Mutating a helical minibinder against a WXG100 family protein

A lone tryptophan lies among the leucines, valines and methionines of a long, largely helical site, with polar and charged side chains scattered along it. The site belongs to a WXG100 family type VII secretion target from Pseudonocardiaceae, here paired with an 83-residue minibinder. All structures and binding effects described below were computed, and none was measured.

Target sequence: MSKFGYDDGMLTQVISATDNALGQMRQLNNSVSGVSGQLPAVNNSTSGMKLSRLLNDWSTDYNKIVAELENLKGKATGLLQTNRNVETETGGAAQ

Starting binder: MSDEEMKKKIKELLDYAEEILKELEKRSKKMIDALYDEHDEFKIFGDPTDDTEIIPEVIALLEKEVKLAENYIKELDELEKKL

The predicted pose of the binder on its target:
């Protein structure tokens, strides 16, 4: 396998794994948001306010992590495009 | 860009991804611990009319988050070995 084919495969796997993780994280976040949305109907006590605060804190941290993974995917996609451009240029002035 | 420079950038991406996922795992485990503590408090001191089933539901979801992070880290480790 050529060096450029190896790097293409590696970057493609990183992007695919990151997309899969983001998809699963979005599903889980939707589920947590659904559960959190039920809180006012079932827990309106002091204990319910503590739980709501914990879930809001988690949501904030979670959104930051999602943004970091989106950033990672962008970087991996850019490298993939760069790698493919190098292959085209090396192969003789782009077909 | 040289082949050596490309491999360096790929390794930097893998390290970055692993760092993000370790943070996800860490924060999810901390929240699980906090939710267990709140669940125990609800059992002892909570209003009997409150619905406590929400806490186990959220814990189960966060345990899936921990497993997701662990699986992805393993996948990244395997990719790094090929580098």
């Amino acid at each position: 396998m050529s060096k450029f084919g190896y790097d293409d495969g590696m970057l493609t796997q990183v992007i695919s794994a990151t997309d899969n993780a983001l998809g699963q994280m979005r599903q889980l976040n939707n589920s947590v948001s659904g559960v959190s949305g039920q809180l006012p109907a079932v827990n309106n006590s002091t204990s319910g306010m503590k739980l709501s605060r914990l879930l809001n804190d988690w949501s904030t941290d979670y959104n930051k992590i999602v943004a970091e993974l989106e950033n990672l995917k962008g970087k991996a996609t850019g490298l993939l495009q760069t790698n493919r451009n190098v292959e085209t240029e090396t192969g003789g002035a782009a077909q | 860009m040289s082949d050596e420079e490309m491999k360096k950038k790929i390794k930097e991406l893998l390290d970055y991804a692993e760092e993000i996922l370790k943070e996800l795992e860490k924060r999810s485990k901390k929240m699980i611990d906090a939710l267990y503590d709140e669940h125990d408090e609800f059992k002892i001191f909570g209003d009997p009319t409150d619905d406590t089933e929400i806490i186990p539901e959220v814990i189960a979801l966060l345990e899936k988050e921990v497993k997701l992070a662990e699986n992805y880290i393993k996948e990244l480790d395997e990719l790094e070995k090929k580098l």

The binder met the target mainly through its first and third helices. Each step introduced one mutation into the working design, the best binder up to that point, and was judged against it.

(1) L35Y was likely a wash for predicted binding. In the binder's first helix, L35 had only grazed the target's L51 and L54. The tyrosine rested against L51 and hydrogen-bonded to its backbone and to the target's S36. Losses elsewhere, including the bond from binder Y16 to target E68, may have offset these gains. The leucine stayed.

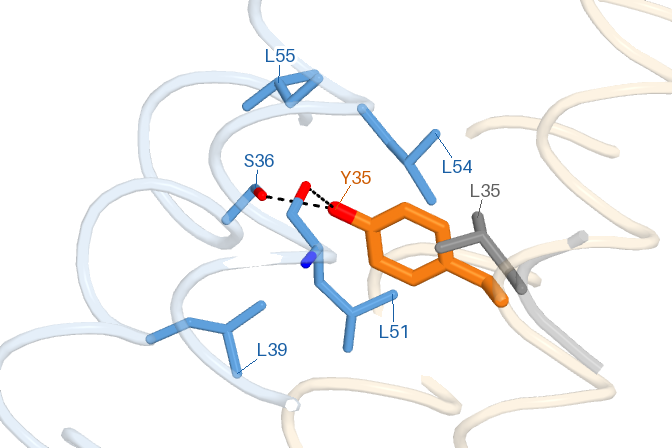
L35Y near target S36, L51 and L54, with the old side chain in gray, the new one in orange and target residues in blue. Each close-up shows one of several predicted models, with close polar atoms joined by dashes; the text counts only contacts that most of the models share.

(2) If M31Q were made, the models indicated, binding would probably be untouched. The first-helix methionine lay against the target's L54 and W58. Glutamine, similar in length, kept both contacts and added a hydrogen bond to the L54 backbone, which perhaps just repaid the cost of sheltering a polar amide. It was not adopted.

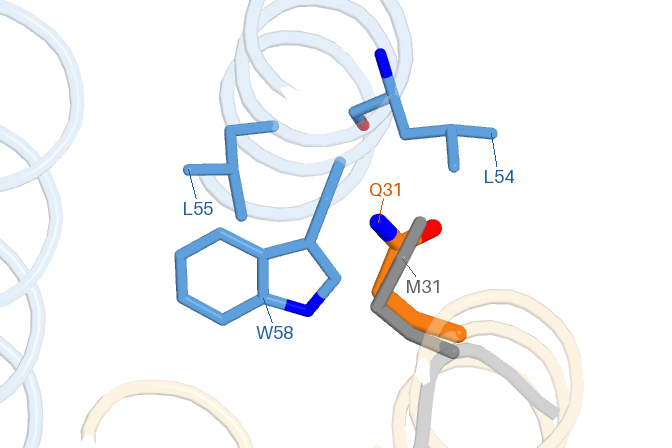
M31Q beside target L54, L55 and W58.

(3) Scoring L13Y suggested essentially unchanged binding. L13, in the first helix, touched the target's L72, K75, A76 and L79. Tyrosine kept L72 and A76 but exchanged the others for V14 and a hydrogen bond to T18, while binder Y16 lost its bonds to target E68 and N71. The ring apparently traded contacts evenly, and leucine was retained.

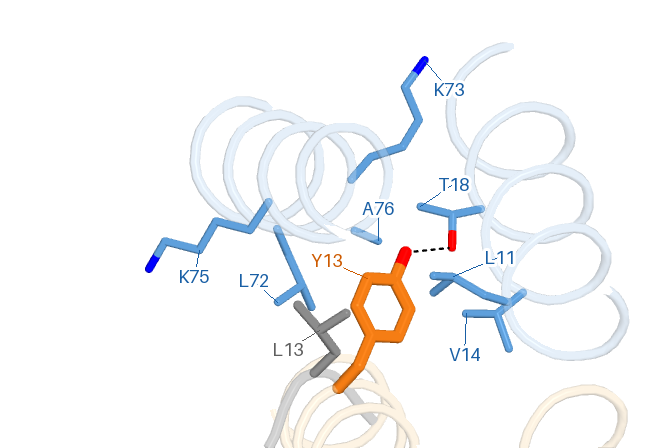
L13Y among target V14, T18, L72 and A76.

(4) Applied to this binder, L24I was predicted to be detrimental to binding. Both isomers touched the target's M25 and I65 from the first helix, so the immediate contacts did not explain the decline. Isoleucine branches closer to the backbone and may have shifted the fit, since binder Y72 lost contacts with target T18. The mutation was discarded.

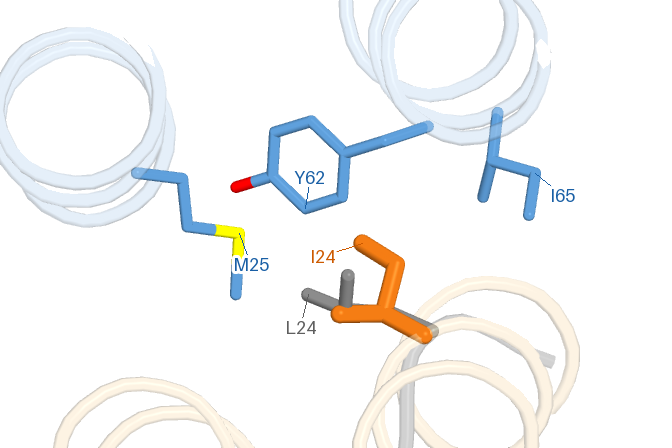
L24I next to target M25, Y62 and I65.

(5) E75P likely made no difference to predicted binding. The third-helix glutamate had merely brushed the target's A17, and proline made no lasting contact. There was evidently little interface to lose here, although proline tends to disturb helices and this result said little about the binder's stability. E75 remained.

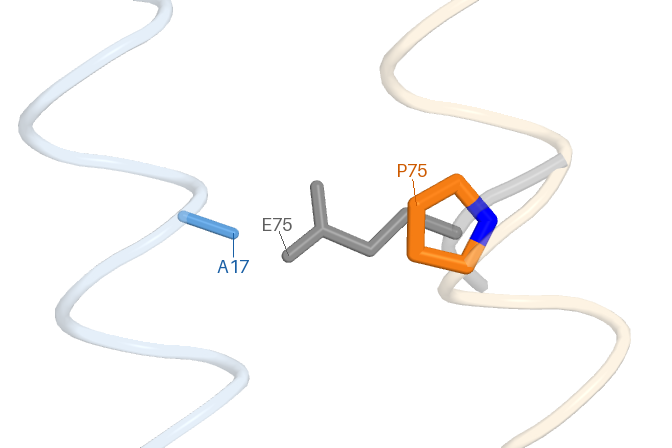
E75P and target A17.

(6) With L79F, modelled binding would probably be compromised. Near the end of the third helix, the binder's leucine met the target's M10 and Q13. Phenylalanine kept both and reached V14 as well, but binder Y16 lost its distant hydrogen bond to target E68. That bond also vanished in neutral steps, so an awkward fit of the rigid ring was a more plausible cause. Leucine was kept.

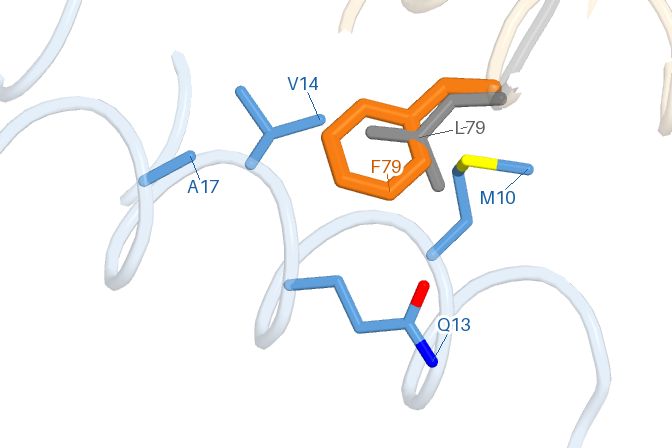
L79F facing target M10, Q13 and V14.

(7) Scoring E38L suggested better binding to the target. Late in the first helix, E38 had leaned on the target's K50 without forming a salt bridge. Leucine preserved that contact and added the target's L51. A nonpolar side chain presumably suited the lysine's hydrocarbon stem and the adjacent leucine better than a carboxylate did. The gain came despite loss of the bond between binder Y16 and target E68, and E38L entered the working design.

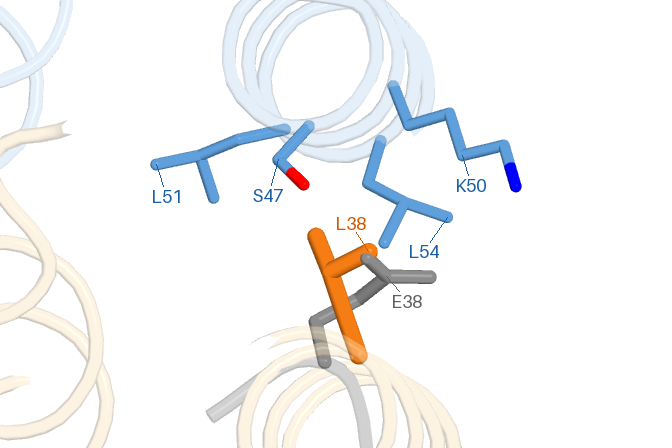
E38L alongside target K50 and L51.

(8) Applied to the updated binder, E41D was predicted to be neutral for binding. E41, at the end of the first helix, formed a salt bridge with the target's K50, whereas the shorter aspartate made no persistent contact. The bridge thus seemed to contribute little, as is common for ion pairs exposed to water. The working design kept E41.

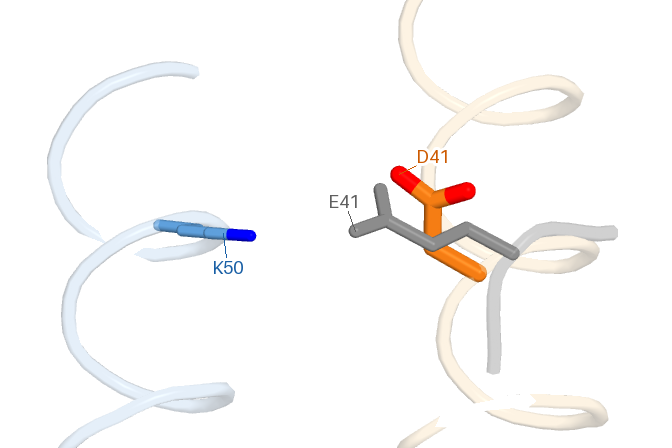
E41D and target K50.

(9) Y72A was likely a wash in the predictions. The binder's third-helix tyrosine covered the target's A17 and A21, and alanine no longer reached the target reliably. Despite its size, the ring appeared dispensable, perhaps because these small side chains offered only a shallow surface. The mutation was not carried forward.

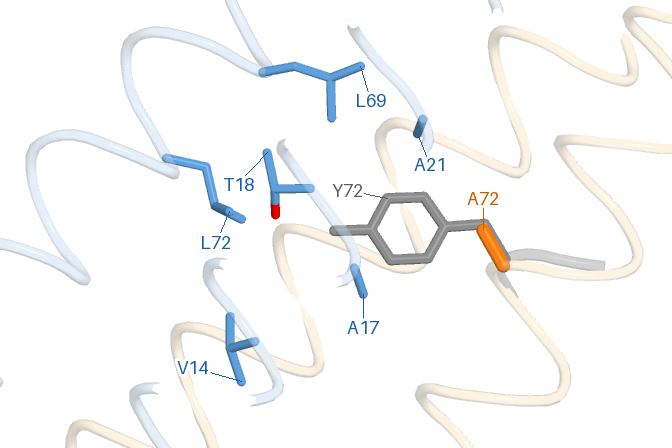
Y72A opposite target A17, T18 and A21.

(10) If K9L were made, predicted binding would probably stay as it was. Lysine and leucine each touched the target's L79 from the first helix. The lysine's methylene groups may already have supplied the nonpolar contact available there, leaving leucine nothing to add. K9 stayed.

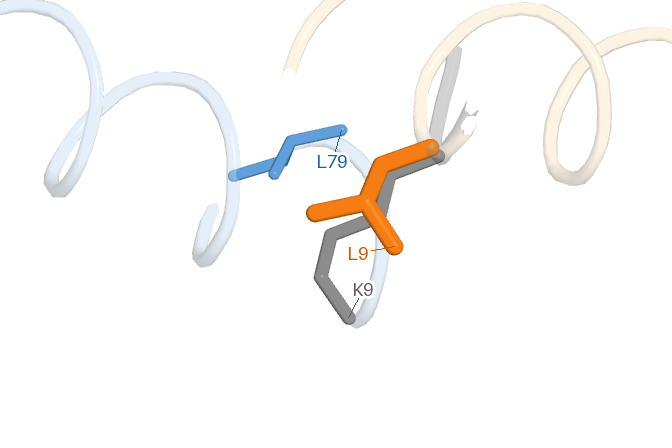
K9L beside target L79.

(11) Scoring Y72W suggested no real change in binding. Tryptophan retained the tyrosine's contacts with the target's A17 and A21 and extended to T18, while binder I10 and L13 lost touch with target L11 and L79, respectively. Enlarging the ring therefore achieved no more than removing it, and tyrosine remained.

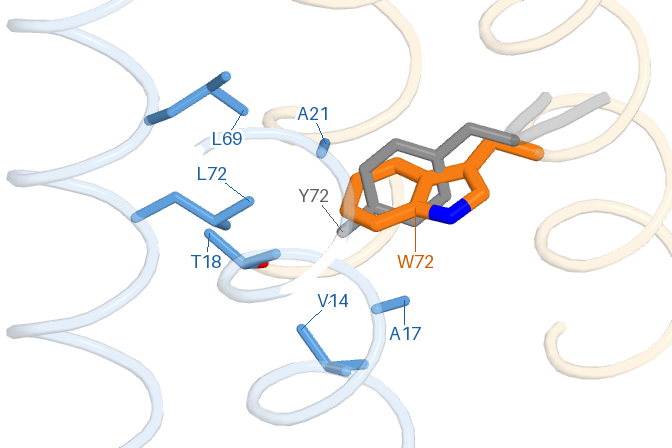
Y72W over target A17, T18 and A21.

(12) Y72I was predicted to be neutral for binding the target. Isoleucine met the target's A17 and A21, as tyrosine had. With small, branched and aromatic side chains performing alike, binder position 72 seemed insensitive to both bulk and aromatic character. The working design was unaltered.

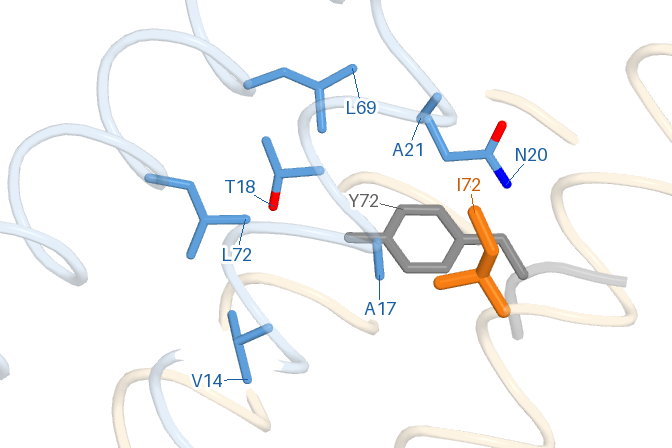
Y72I near target A17, N20 and A21.

(13) E65L was likely an improvement in predicted binding. Midway along the third helix, the binder's glutamate had been pressed against the target's L28 and W58, poor neighbours for a charge. Leucine kept both and added M25, probably completing a hydrophobic cluster while avoiding the cost of stripping water from a carboxylate. Binder R27 and M31 also gained contacts with target I65 and L55, respectively. E65L joined E38L in the working design.

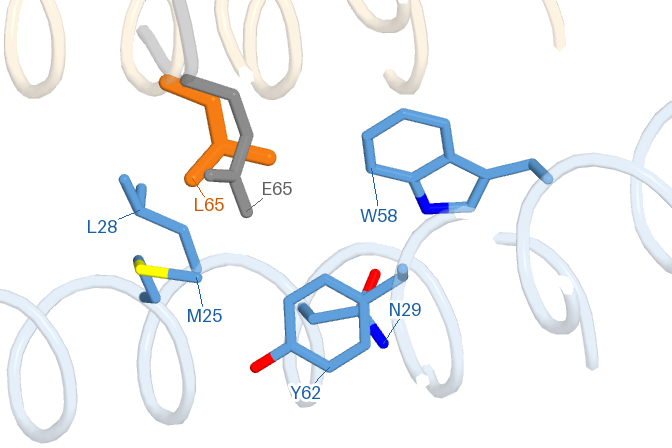
E65L among target M25, L28 and W58.

(14) If L61E were made, computed binding would probably be unaffected. The third-helix leucine touched the target's S31 and V32, and glutamate kept only S31. Binder V58 took up the contact with V32, which may have compensated, and a carboxylate beside serine could plausibly remain hydrated. The mutation was set aside.

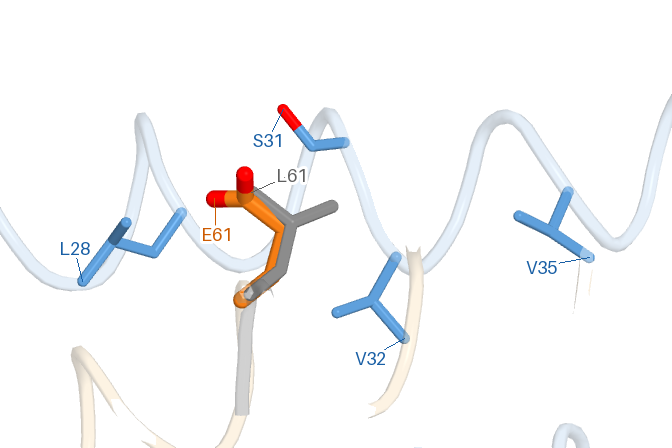
L61E next to target S31 and V32.

(15) Scoring L68S suggested poorer binding to the target. One turn beyond binder L65, L68 had nestled against the target's A21, Q24 and M25. Serine replaced this packing with a hydrogen bond to Q24, which apparently could not repay the lost nonpolar surface. Binder I54 also parted from target L39. L68 was retained.

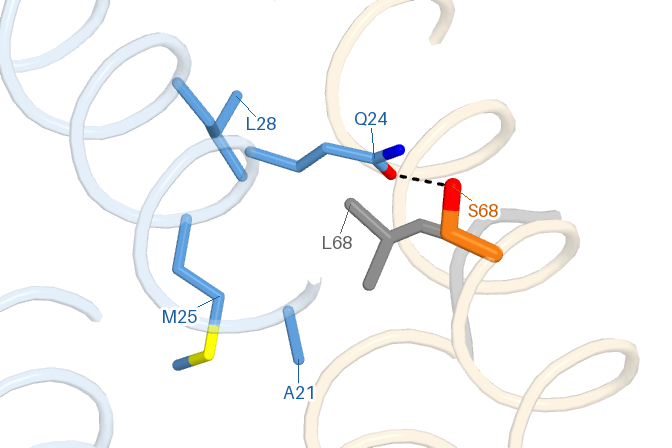
L68S facing target A21, Q24 and M25.

(16) Applied to the working design, M31I was predicted to be neutral for binding. The binder's methionine now spanned the target's L54, L55 and W58, and the shorter isoleucine gave up L54. Like glutamine earlier, it preserved the contact with W58, which may explain why both were tolerated. Methionine stayed.

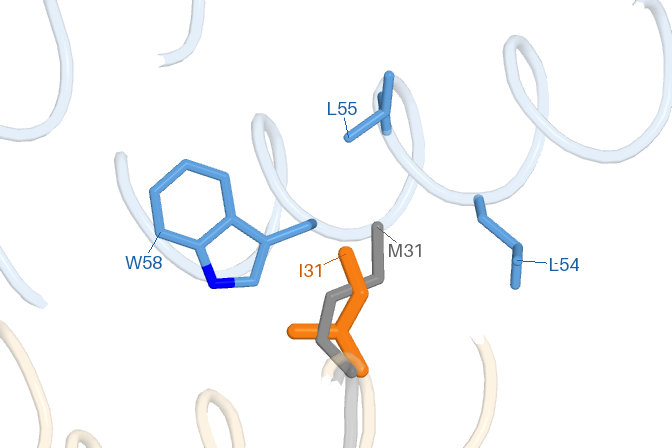
M31I against target L54, L55 and W58.

(17) I20F was likely a severe setback for predicted binding. From the middle of the first helix, I20 touched the target's E68 and L69. Phenylalanine lost L69, and further along the helix binder E23 and R27 lost target I65, while binder M31 lost target L55. This pattern suggested that the ring did not fit and levered the helix off its seat. The mutation was rejected.

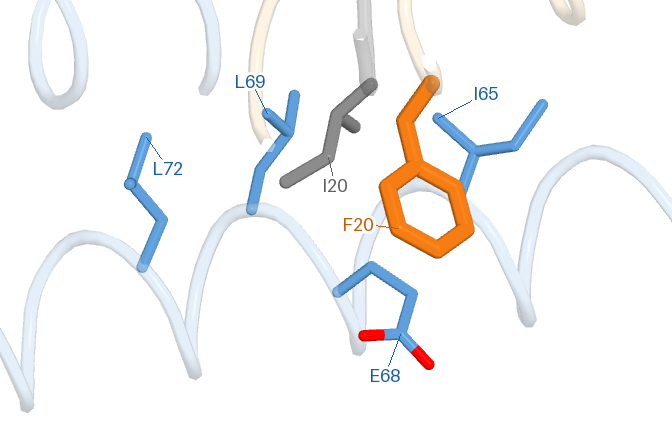
I20F near target I65, E68 and L69.

The best design overall was the one reached in step 13, carrying E38L and E65L. It was predicted to bind better than the starting binder, with a confidently modelled interface.

Final binder: MSDEEMKKKIKELLDYAEEILKELEKRSKKMIDALYDLHDEFKIFGDPTDDTEIIPEVIALLEKLVKLAENYIKELDELEKKL

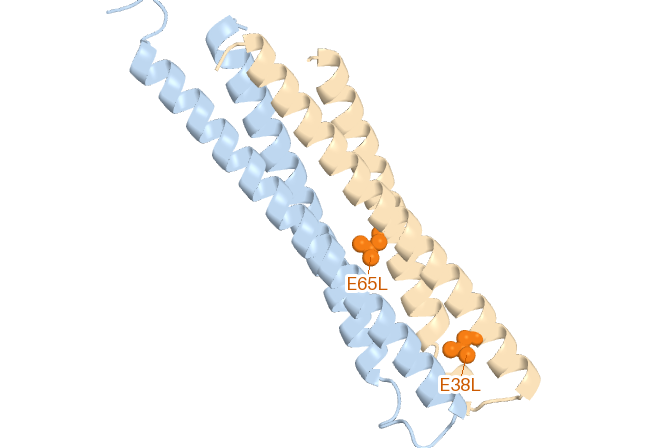
The whole final complex, with the target in pale blue, the binder in pale orange and the side chains that differ from the start as orange spheres.

Taken together, the predictions favored well-fitted aliphatic side chains along the target's nonpolar surface. Binder positions 65 and 68 preferred leucine, the first against target M25, L28 and W58 and the second against A21, Q24 and M25. Position 38 likewise preferred leucine to glutamate beside target K50 and L51. Shape appeared to matter as much as hydrophobicity, with isoleucine favored at binder position 20 against target E68 and L69, leucine at 24 against M25 and I65, and leucine at 79 against M10 and Q13. Binder positions 9, 13, 31, 35, 41, 61, 72 and 75 tolerated the replacements tried without benefiting from them.

The changes to avoid, by these predictions, were phenylalanine at binder position 20 above all, phenylalanine at 79, isoleucine at 24, serine at 68 and a return to glutamate at 38 or 65. No mutation that gave its side chain a new hydrogen bond improved predicted binding. The models instead favored replacing unpaired charges with leucine where they lay against hydrophobic target residues.